Target, a MarR family winged helix-turn-helix transcriptional regulator: MTGEDLLRLLVRTQIHLWEAADSALRDTHDLPLARYLPMRVIEQVPDCRIQDIAEQLAITNSGASQAVDKIERSGHAQRRPNPTDRRSSVVELTASGRELLDAAAKTLDQEMRRNLKVLPETARRQMADSLEALLAPLPD

Starting antibody Fv (binder residues are marked HC for heavy or LC for light chain, each numbered sequentially): VH: EVQLQESGPGLVKPSETLSLTCTVSGFSLSWIVVSWVRQPPGKGLEWLGVMLSSGLTFYNSVFKSRLTISKDNSKNQVSLKLSSVTAADTAVYYCARQDLITGVLYYWGQGTLVTVSS VL: DIVLTQSPDSLAVSLGERATINCRASESLYLRGIEFLHWFQQKPGQPPKLLIYRADTRYSGIPDRFSGSGSRTDFTLTISSLQAEDVAVYYCHQARRVPYTFGGGTKVEIK

Structure prediction before any mutation:
Amino acid sequence: MTGEDLLRLLVRTQIHLWEAADSALRDTHDLPLARYLPMRVIEQVPDCRIQDIAEQLAITNSGASQAVDKIERSGHAQRRPNPTDRRSSVVELTASGRELLDAAAKTLDQEMRRNLKVLPETARRQMADSLEALLAPLPD
Amino acid sequence: EVQLQESGPGLVKPSETLSLTCTVSGFSLSWIVVSWVRQPPGKGLEWLGVMLSSGLTFYNSVFKSRLTISKDNSKNQVSLKLSSVTAADTAVYYCARQDLITGVLYYWGQGTLVTVSS
Amino acid sequence: DIVLTQSPDSLAVSLGERATINCRASESLYLRGIEFLHWFQQKPGQPPKLLIYRADTRYSGIPDRFSGSGSRTDFTLTISSLQAEDVAVYYCHQARRVPYTFGGGTKVEIK
């Protein structure tokens, strides 16, 4: 199997799992996966900024800003001025945003378990190890 | 809100195994990446290894096979073992929460001093 | 291994004056749009504290007198107007490639 073959498998798998996750979130929570992922970054990155969202998700600063605008308009996040750095803002989830994130995470977990059940638990663990190793800044 | 706390014996005899525990509170260990860092008295910082959220580990090769990092999700604990210690292993040992993508060490424990002495 | 060389080893600066600390990496710290160079402050008896991440991004709550700059192999931490509470040892740290490494530290004192 070549590196190109592996890349094609990864891309096709990501597309199918994305569509399953997105459909489940939209059906249950009226929440696109493209909005869920920035909300998760806001929750996980301390004092999260637009640049942090862009880097964590490998998207543009403009794309991250537009996602935050939508989350803010729906009442699930807000920008706050950084009191020690006037040229930046911190993004934080509202109470309703955190409740939505937590509920959506349960929906995603159910949907991903259903889609991955063809794999034995050991294979799922090895896949998680492999994917994390690819994301971390580790040896070439 | 997220806290890391190192614990273990403050004194270890030469040639024995140094054993430390990092207890994480405020967040599940299955969701975070943890690094171990040490600092000999009066000296600089030295990275030891990292435990990814999946359980995969990477070690500083300077320690070769002396170093083991493991976790216990039920206790929300990450353990460090360093075998065959010498006086050179006397240091303050820290655990720290690391970001997977950027490698940033956002939160540090307060550290625990381990002295290797007869 | 990526070696980080900090200069100077120690620095005495008058209160209110500028302090400049350099960090040079033995190879580029750039990968996938990110500079994997981070700056920490450490006071006696305390763990290191994050100041600057990704070379130039100030962590929230860090005063704007602290700034970071540089790219690839050459990086700088600047304290534009040194305050008494800034007396500490400053470390650069790379997370580009294992083993992750730290610079040797720069001790900053009031002249």

None of these binders was made or tested, so all structures and outcomes are computed predictions.

With the first trial's swaps, HC p.Trp31Tyr + LC p.Leu31Arg, predicted affinity stayed about level, and the starting design remained the template. In CDR-L1, LC Arg31 formed a salt bridge with target Asp140, where leucine had made no steady contact, while HC Tyr31 only grazed target Gln44, as tryptophan had. Losses nearby, including LC Arg32's hydrogen bond to the target backbone, may have offset the bridge.

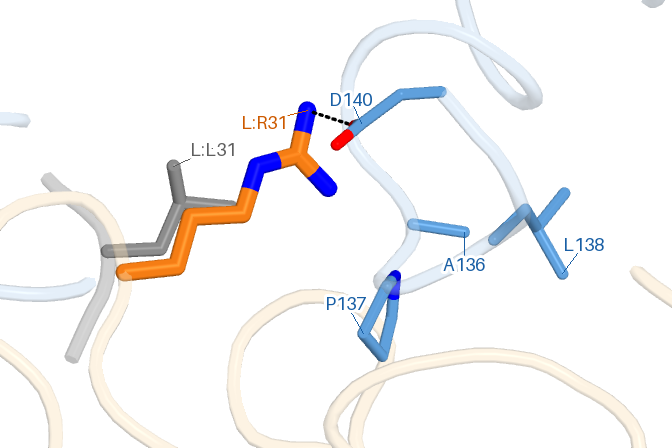
LC p.Leu31Arg beside target Ala136, Pro137, Leu138 and Asp140, with the old side chain gray, the new orange and the target blue. The close-ups each come from a single predicted structure, whose polar contacts are dashed; the text follows the consensus of the predictions, so the two can differ.

The predicted affinity conferred by HC p.Asp99Asn + LC p.Leu31Arg + LC p.Phe36His + LC p.Val98Thr exceeded the template's, and all four were kept. This time LC Arg31 hydrogen-bonded to the backbone of Ala136 in the target's C-terminal tail. LC His36 still lay against target Pro137, while HC Asn99 and LC Thr98 made lighter contacts than their predecessors. Removing a negative charge near target Glu55 may have helped, but no swap was isolated.

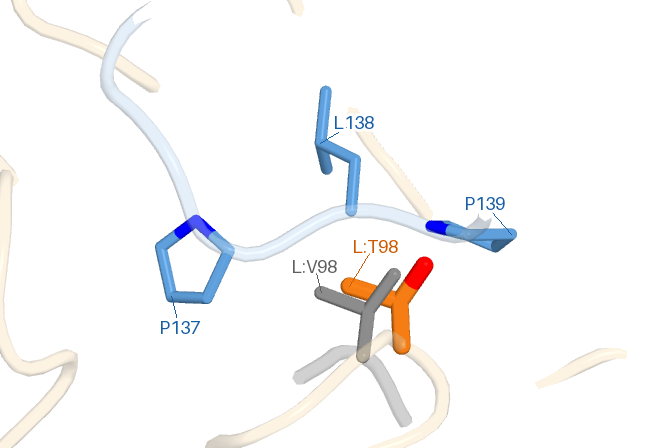
LC p.Val98Thr beside target Pro137, Leu138 and Pro139.

When LC p.Arg31Leu + LC p.Gly33Asn + LC p.Thr98Val went in, the template remained the better predicted binder. The restored leucine and valine both rested on the target's tail, and LC Asn33 found no lasting partner. That packing apparently did not repay the loss of arginine's hydrogen bond, although replacing a flexible glycine could also have strained CDR-L1.

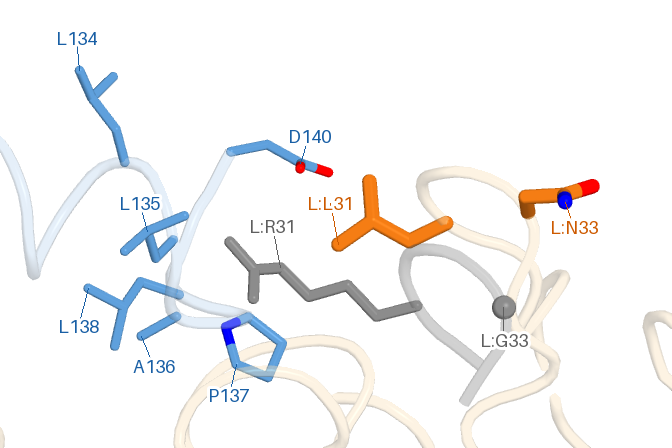
LC p.Arg31Leu + LC p.Gly33Asn near target Leu134 through Leu138 and Asp140.

With LC p.Arg31Lys + LC p.Tyr100His, predicted affinity fell. LC Lys31 kept the charge but lost the bond to target Ala136, and LC His100 in CDR-L3 gave up tyrosine's packing and hydrogen bond to the backbone of target Pro137. Both shorter side chains probably struggled to reach the tail's backbone.

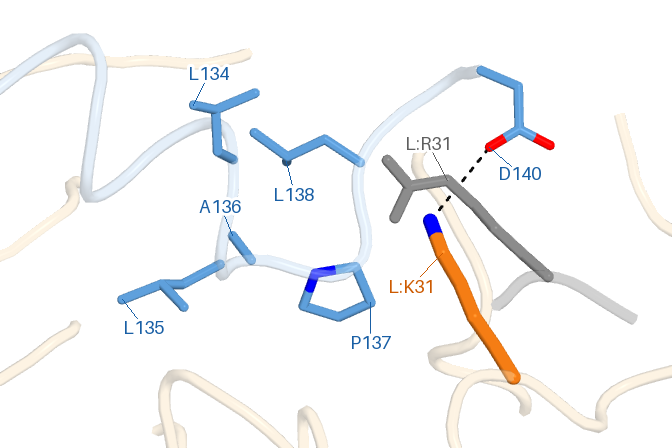
LC p.Arg31Lys near target Leu134 through Leu138 and Asp140.

The computed affinity from HC p.Leu29Arg + HC p.Leu52Phe surpassed the template's, making this the new template. In CDR-H2, leucine had leaned on target Glu132 and Ala136, whereas phenylalanine covered Ala136 and Leu138, a plausible nonpolar seat for a ring. HC Arg29 brought CDR-H1 against target Arg40, despite their like charges. Either swap could have driven the gain.

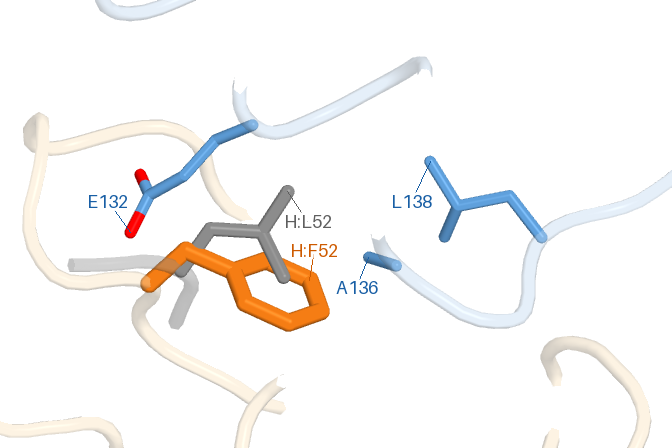
HC p.Leu52Phe beside target Glu132, Ala136 and Leu138.

Once HC p.Phe52Tyr + HC p.Ser54Thr + HC p.Phe58Leu + LC p.Ala95Leu went in, the template was by far the better predicted binder. The variant could not be placed reliably, so no new contacts explained the drop. In the template, both phenylalanines touched target Leu138, and HC Ser54 hydrogen-bonded to target Asp129 and Glu132, so much of CDR-H2's footing changed at once.

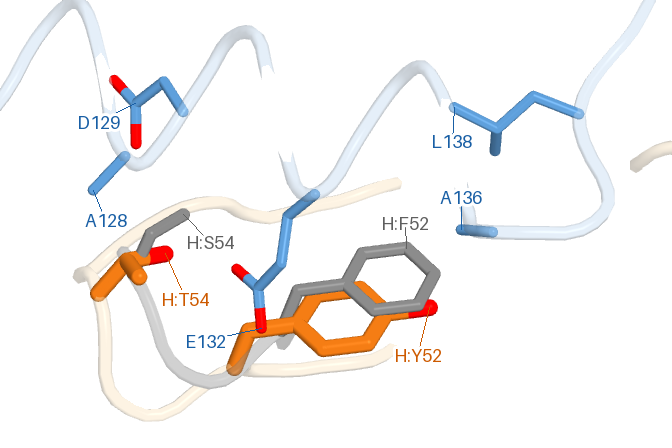
HC p.Ser54Thr + HC p.Phe52Tyr overlaid on the template's pose, near target Asp129, Glu132, Ala136 and Leu138.

With HC p.Gly55Thr + LC p.Tyr53Met, modelled affinity dropped sharply. HC Thr55 gained a hydrogen bond to target Asp129, but nearby HC Ser53 lost its backbone bond to target Glu132, suggesting a shifted CDR-H2. In the framework, LC Met53 rested on target Glu55 but had no hydroxyl to maintain tyrosine's bond to target Asp52.

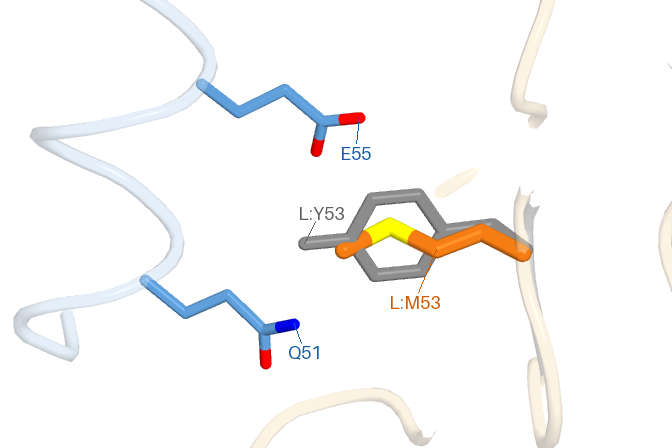
LC p.Tyr53Met near target Gln51 and Glu55, with the template overlaid on the variant's pose.

The predicted affinity conferred by HC p.Phe52Ala + HC p.Tyr106Ile trailed the template's by a wide margin. No trustworthy pose emerged. The swaps removed one ring from target Ala136 and Leu138 and another from target Pro46, so lost packing at two separate patches was a plausible cause.

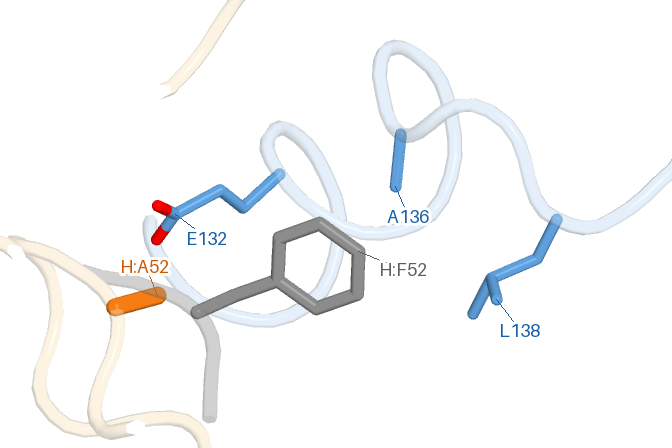
HC p.Phe52Ala beside target Glu132, Ala136 and Leu138.

When HC p.Ser54Trp + HC p.Tyr106Val + LC p.Arg96Val was tried, the template was still expected to bind better. HC Trp54 lay along the target's last helix and made a backbone bond to Arg125, but lost serine's bonds to target Asp129 and Glu132. HC Val106 left target Pro46, and LC Val96 could not form a salt bridge with target Asp140. LC Arg31 took over that bridge, apparently without making up the difference.

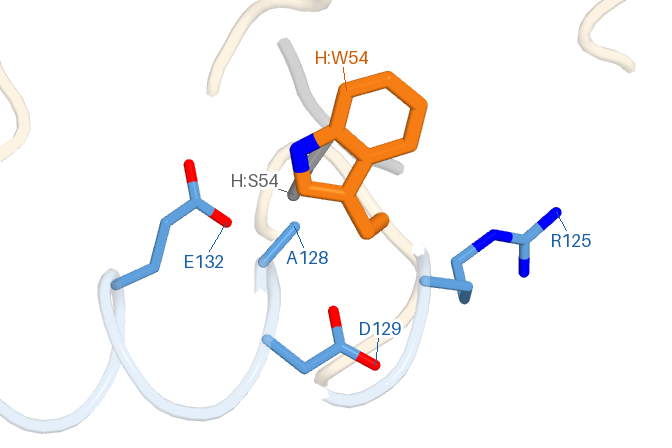
HC p.Ser54Trp beside target Arg125, Ala128, Asp129 and Glu132.

With HC p.Trp31Leu + HC p.Phe52Met + LC p.Tyr53Asn + LC p.Thr98Ser, predicted affinity fell steeply. HC Leu31 lost the contact tryptophan by then made with target Glu132, HC Met52 merely brushed the target, and LC Asn53 missed target Asp52. LC Ser98 did settle against target Pro139, probably little compensation for three lost aromatic side chains.

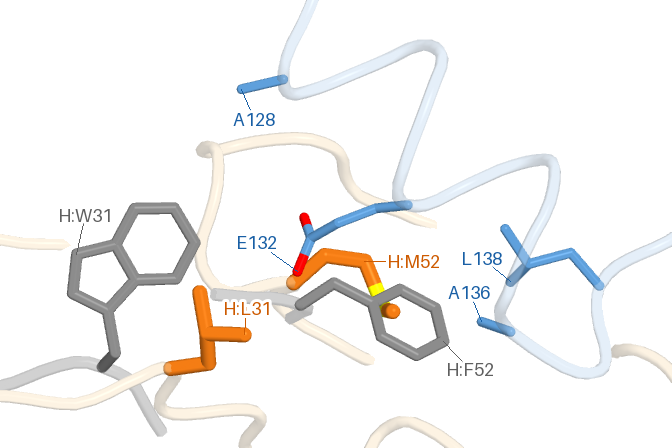
HC p.Phe52Met + HC p.Trp31Leu near target Ala128, Glu132, Ala136 and Leu138.

The modelled affinity from HC p.Ser53Asn + HC p.Leu100Phe + HC p.Tyr107Val + LC p.Tyr59Arg fell short of the template's. In CDR-H3, HC Phe100 reached only the residues leucine already covered, target Glu132, Leu135 and Ala136. HC Asn53 lost serine's side-chain bond to Glu132. Both tyrosines had rested on target Pro46, and LC Arg59's new salt bridge with target Asp47 seemingly did not cover these losses.

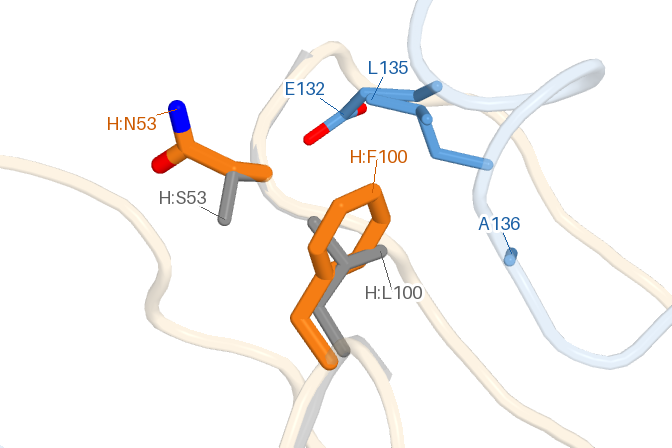
HC p.Leu100Phe + HC p.Ser53Asn beside target Glu132, Leu135 and Ala136.

After HC p.Phe58Trp + HC p.Tyr106Pro went in, the template remained the stronger predicted binder. Tryptophan spread across target Ala133 and much of the tail, but HC Phe52 lost contact with target Leu138, perhaps crowded out. HC Pro106 let go of target Pro46 and may have distorted CDR-H3.

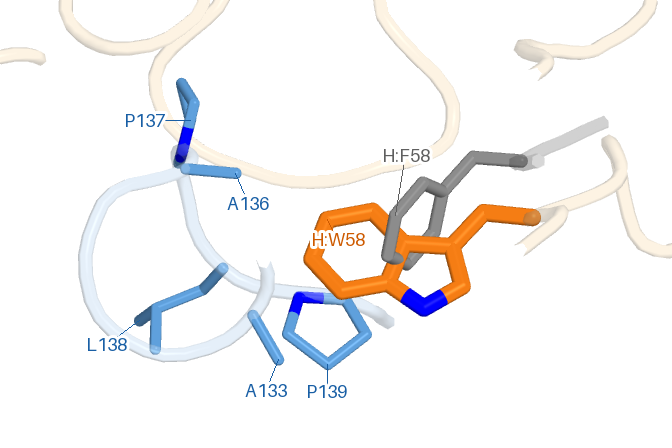
HC p.Phe58Trp beside target Ala133 and Ala136 through Pro139.

With HC p.Phe27Tyr + HC p.Gly55Arg + HC p.Thr102Pro, computed affinity plunged. The original residues had only skimmed the target, and the variant's placement was too uncertain for contacts to explain the result. Removing a glycine from CDR-H2 or adding a proline to CDR-H3 might have altered loop shape.

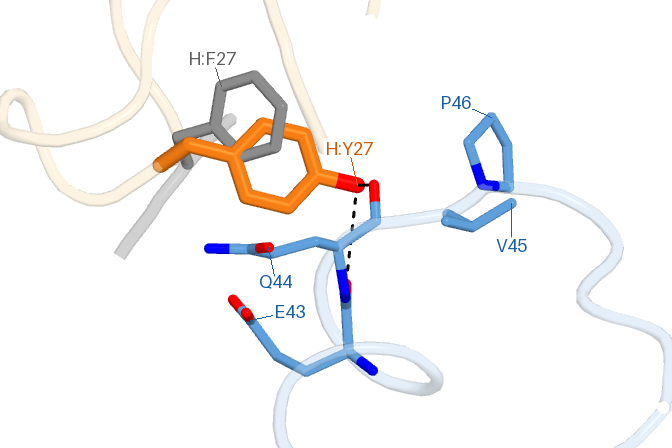
HC p.Phe27Tyr near target Glu43, Gln44, Val45 and Pro46.

The predicted affinity conferred by HC p.Ser53Asn + HC p.Ser54Asp lagged far behind the template's. There was no dependable pose to inspect. Both serines had hydrogen-bonded to the acidic patch formed by target Asp129 and Glu132, which would likely repel an aspartate.

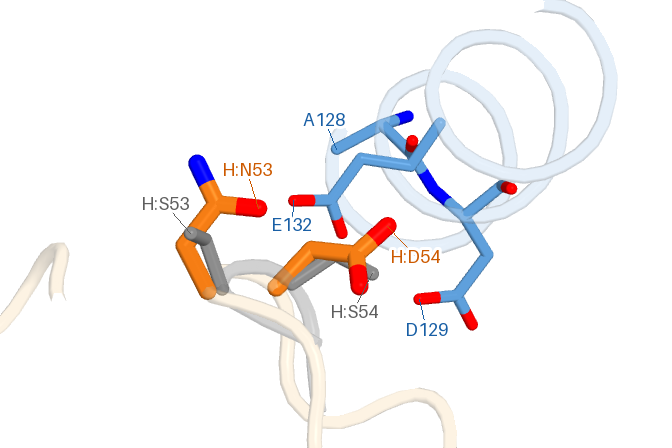
HC p.Ser54Asp + HC p.Ser53Asn overlaid on the template's pose, near target Ala128, Asp129 and Glu132.

When HC p.Trp31Tyr + HC p.Phe58Tyr + HC p.Gly103Ala went in, the template was outperformed in predicted binding, and these swaps were kept. HC Tyr31 retained ring packing on target Glu132 and added a hydrogen bond, while HC Ser53 lost its side-chain bond there. HC Tyr58 stayed on target Leu138, and HC Ala103 put a methyl against target Pro137. HC Tyr31 had not engaged Glu132 in the first trial, so its value may have depended on the surrounding swaps.

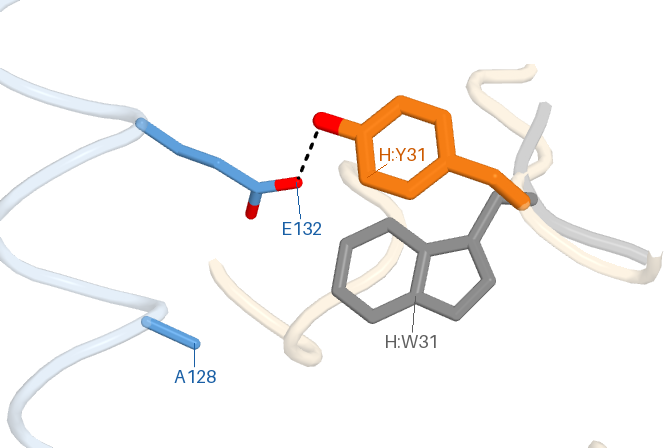
HC p.Trp31Tyr beside target Ala128 and Glu132.

That design was the best overall, with a confidently modelled interface and far better predicted binding than the start. It carried HC p.Leu29Arg + HC p.Trp31Tyr + HC p.Leu52Phe + HC p.Phe58Tyr + HC p.Asp99Asn + HC p.Gly103Ala + LC p.Leu31Arg + LC p.Phe36His + LC p.Val98Thr.

Final sequence: VH: EVQLQESGPGLVKPSETLSLTCTVSGFSRSYIVVSWVRQPPGKGLEWLGVMFSSGLTYYNSVFKSRLTISKDNSKNQVSLKLSSVTAADTAVYYCARQNLITAVLYYWGQGTLVTVSS VL: DIVLTQSPDSLAVSLGERATINCRASESLYRRGIEHLHWFQQKPGQPPKLLIYRADTRYSGIPDRFSGSGSRTDFTLTISSLQAEDVAVYYCHQARRTPYTFGGGTKVEIK

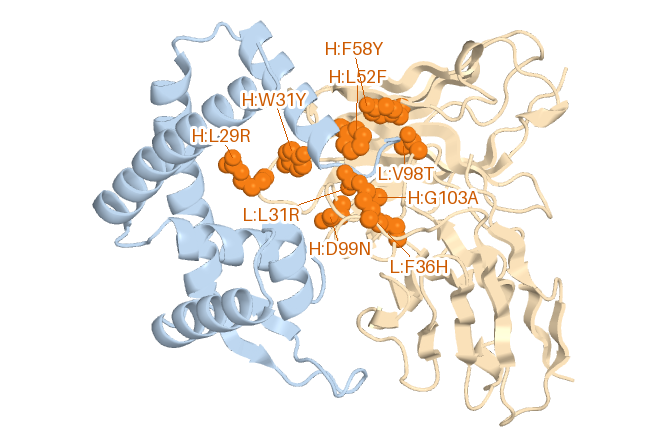
The whole final complex, with the target pale blue, the binder pale orange and side chains that differ from the start as orange spheres.

Since swaps always came in groups, the lessons for single positions are inferences. Around the target's tail, Ala136 to Asp140, the predictions favored packing from HC Phe52, HC Tyr58 and HC Ala103, hydrogen bonds to the backbone from LC Arg31 and LC Tyr100, and a salt bridge from LC Arg96. At target Asp129 and Glu132 they favored neutral hydrogen-bond donors: small serines at HC 53 and 54, and tyrosine at HC 31. They also favored tyrosines at HC 106, HC 107 and LC 59 around target Pro46, with LC Tyr53 and the unchanged LC Arg54 facing the acidic stretch at target Asp52 and Glu55. They disfavored designs that put bulk or negative charge at HC 54, replaced HC Gly55, added proline to CDR-H3, or traded these aromatic rings for nonaromatic side chains, even where new contacts appeared.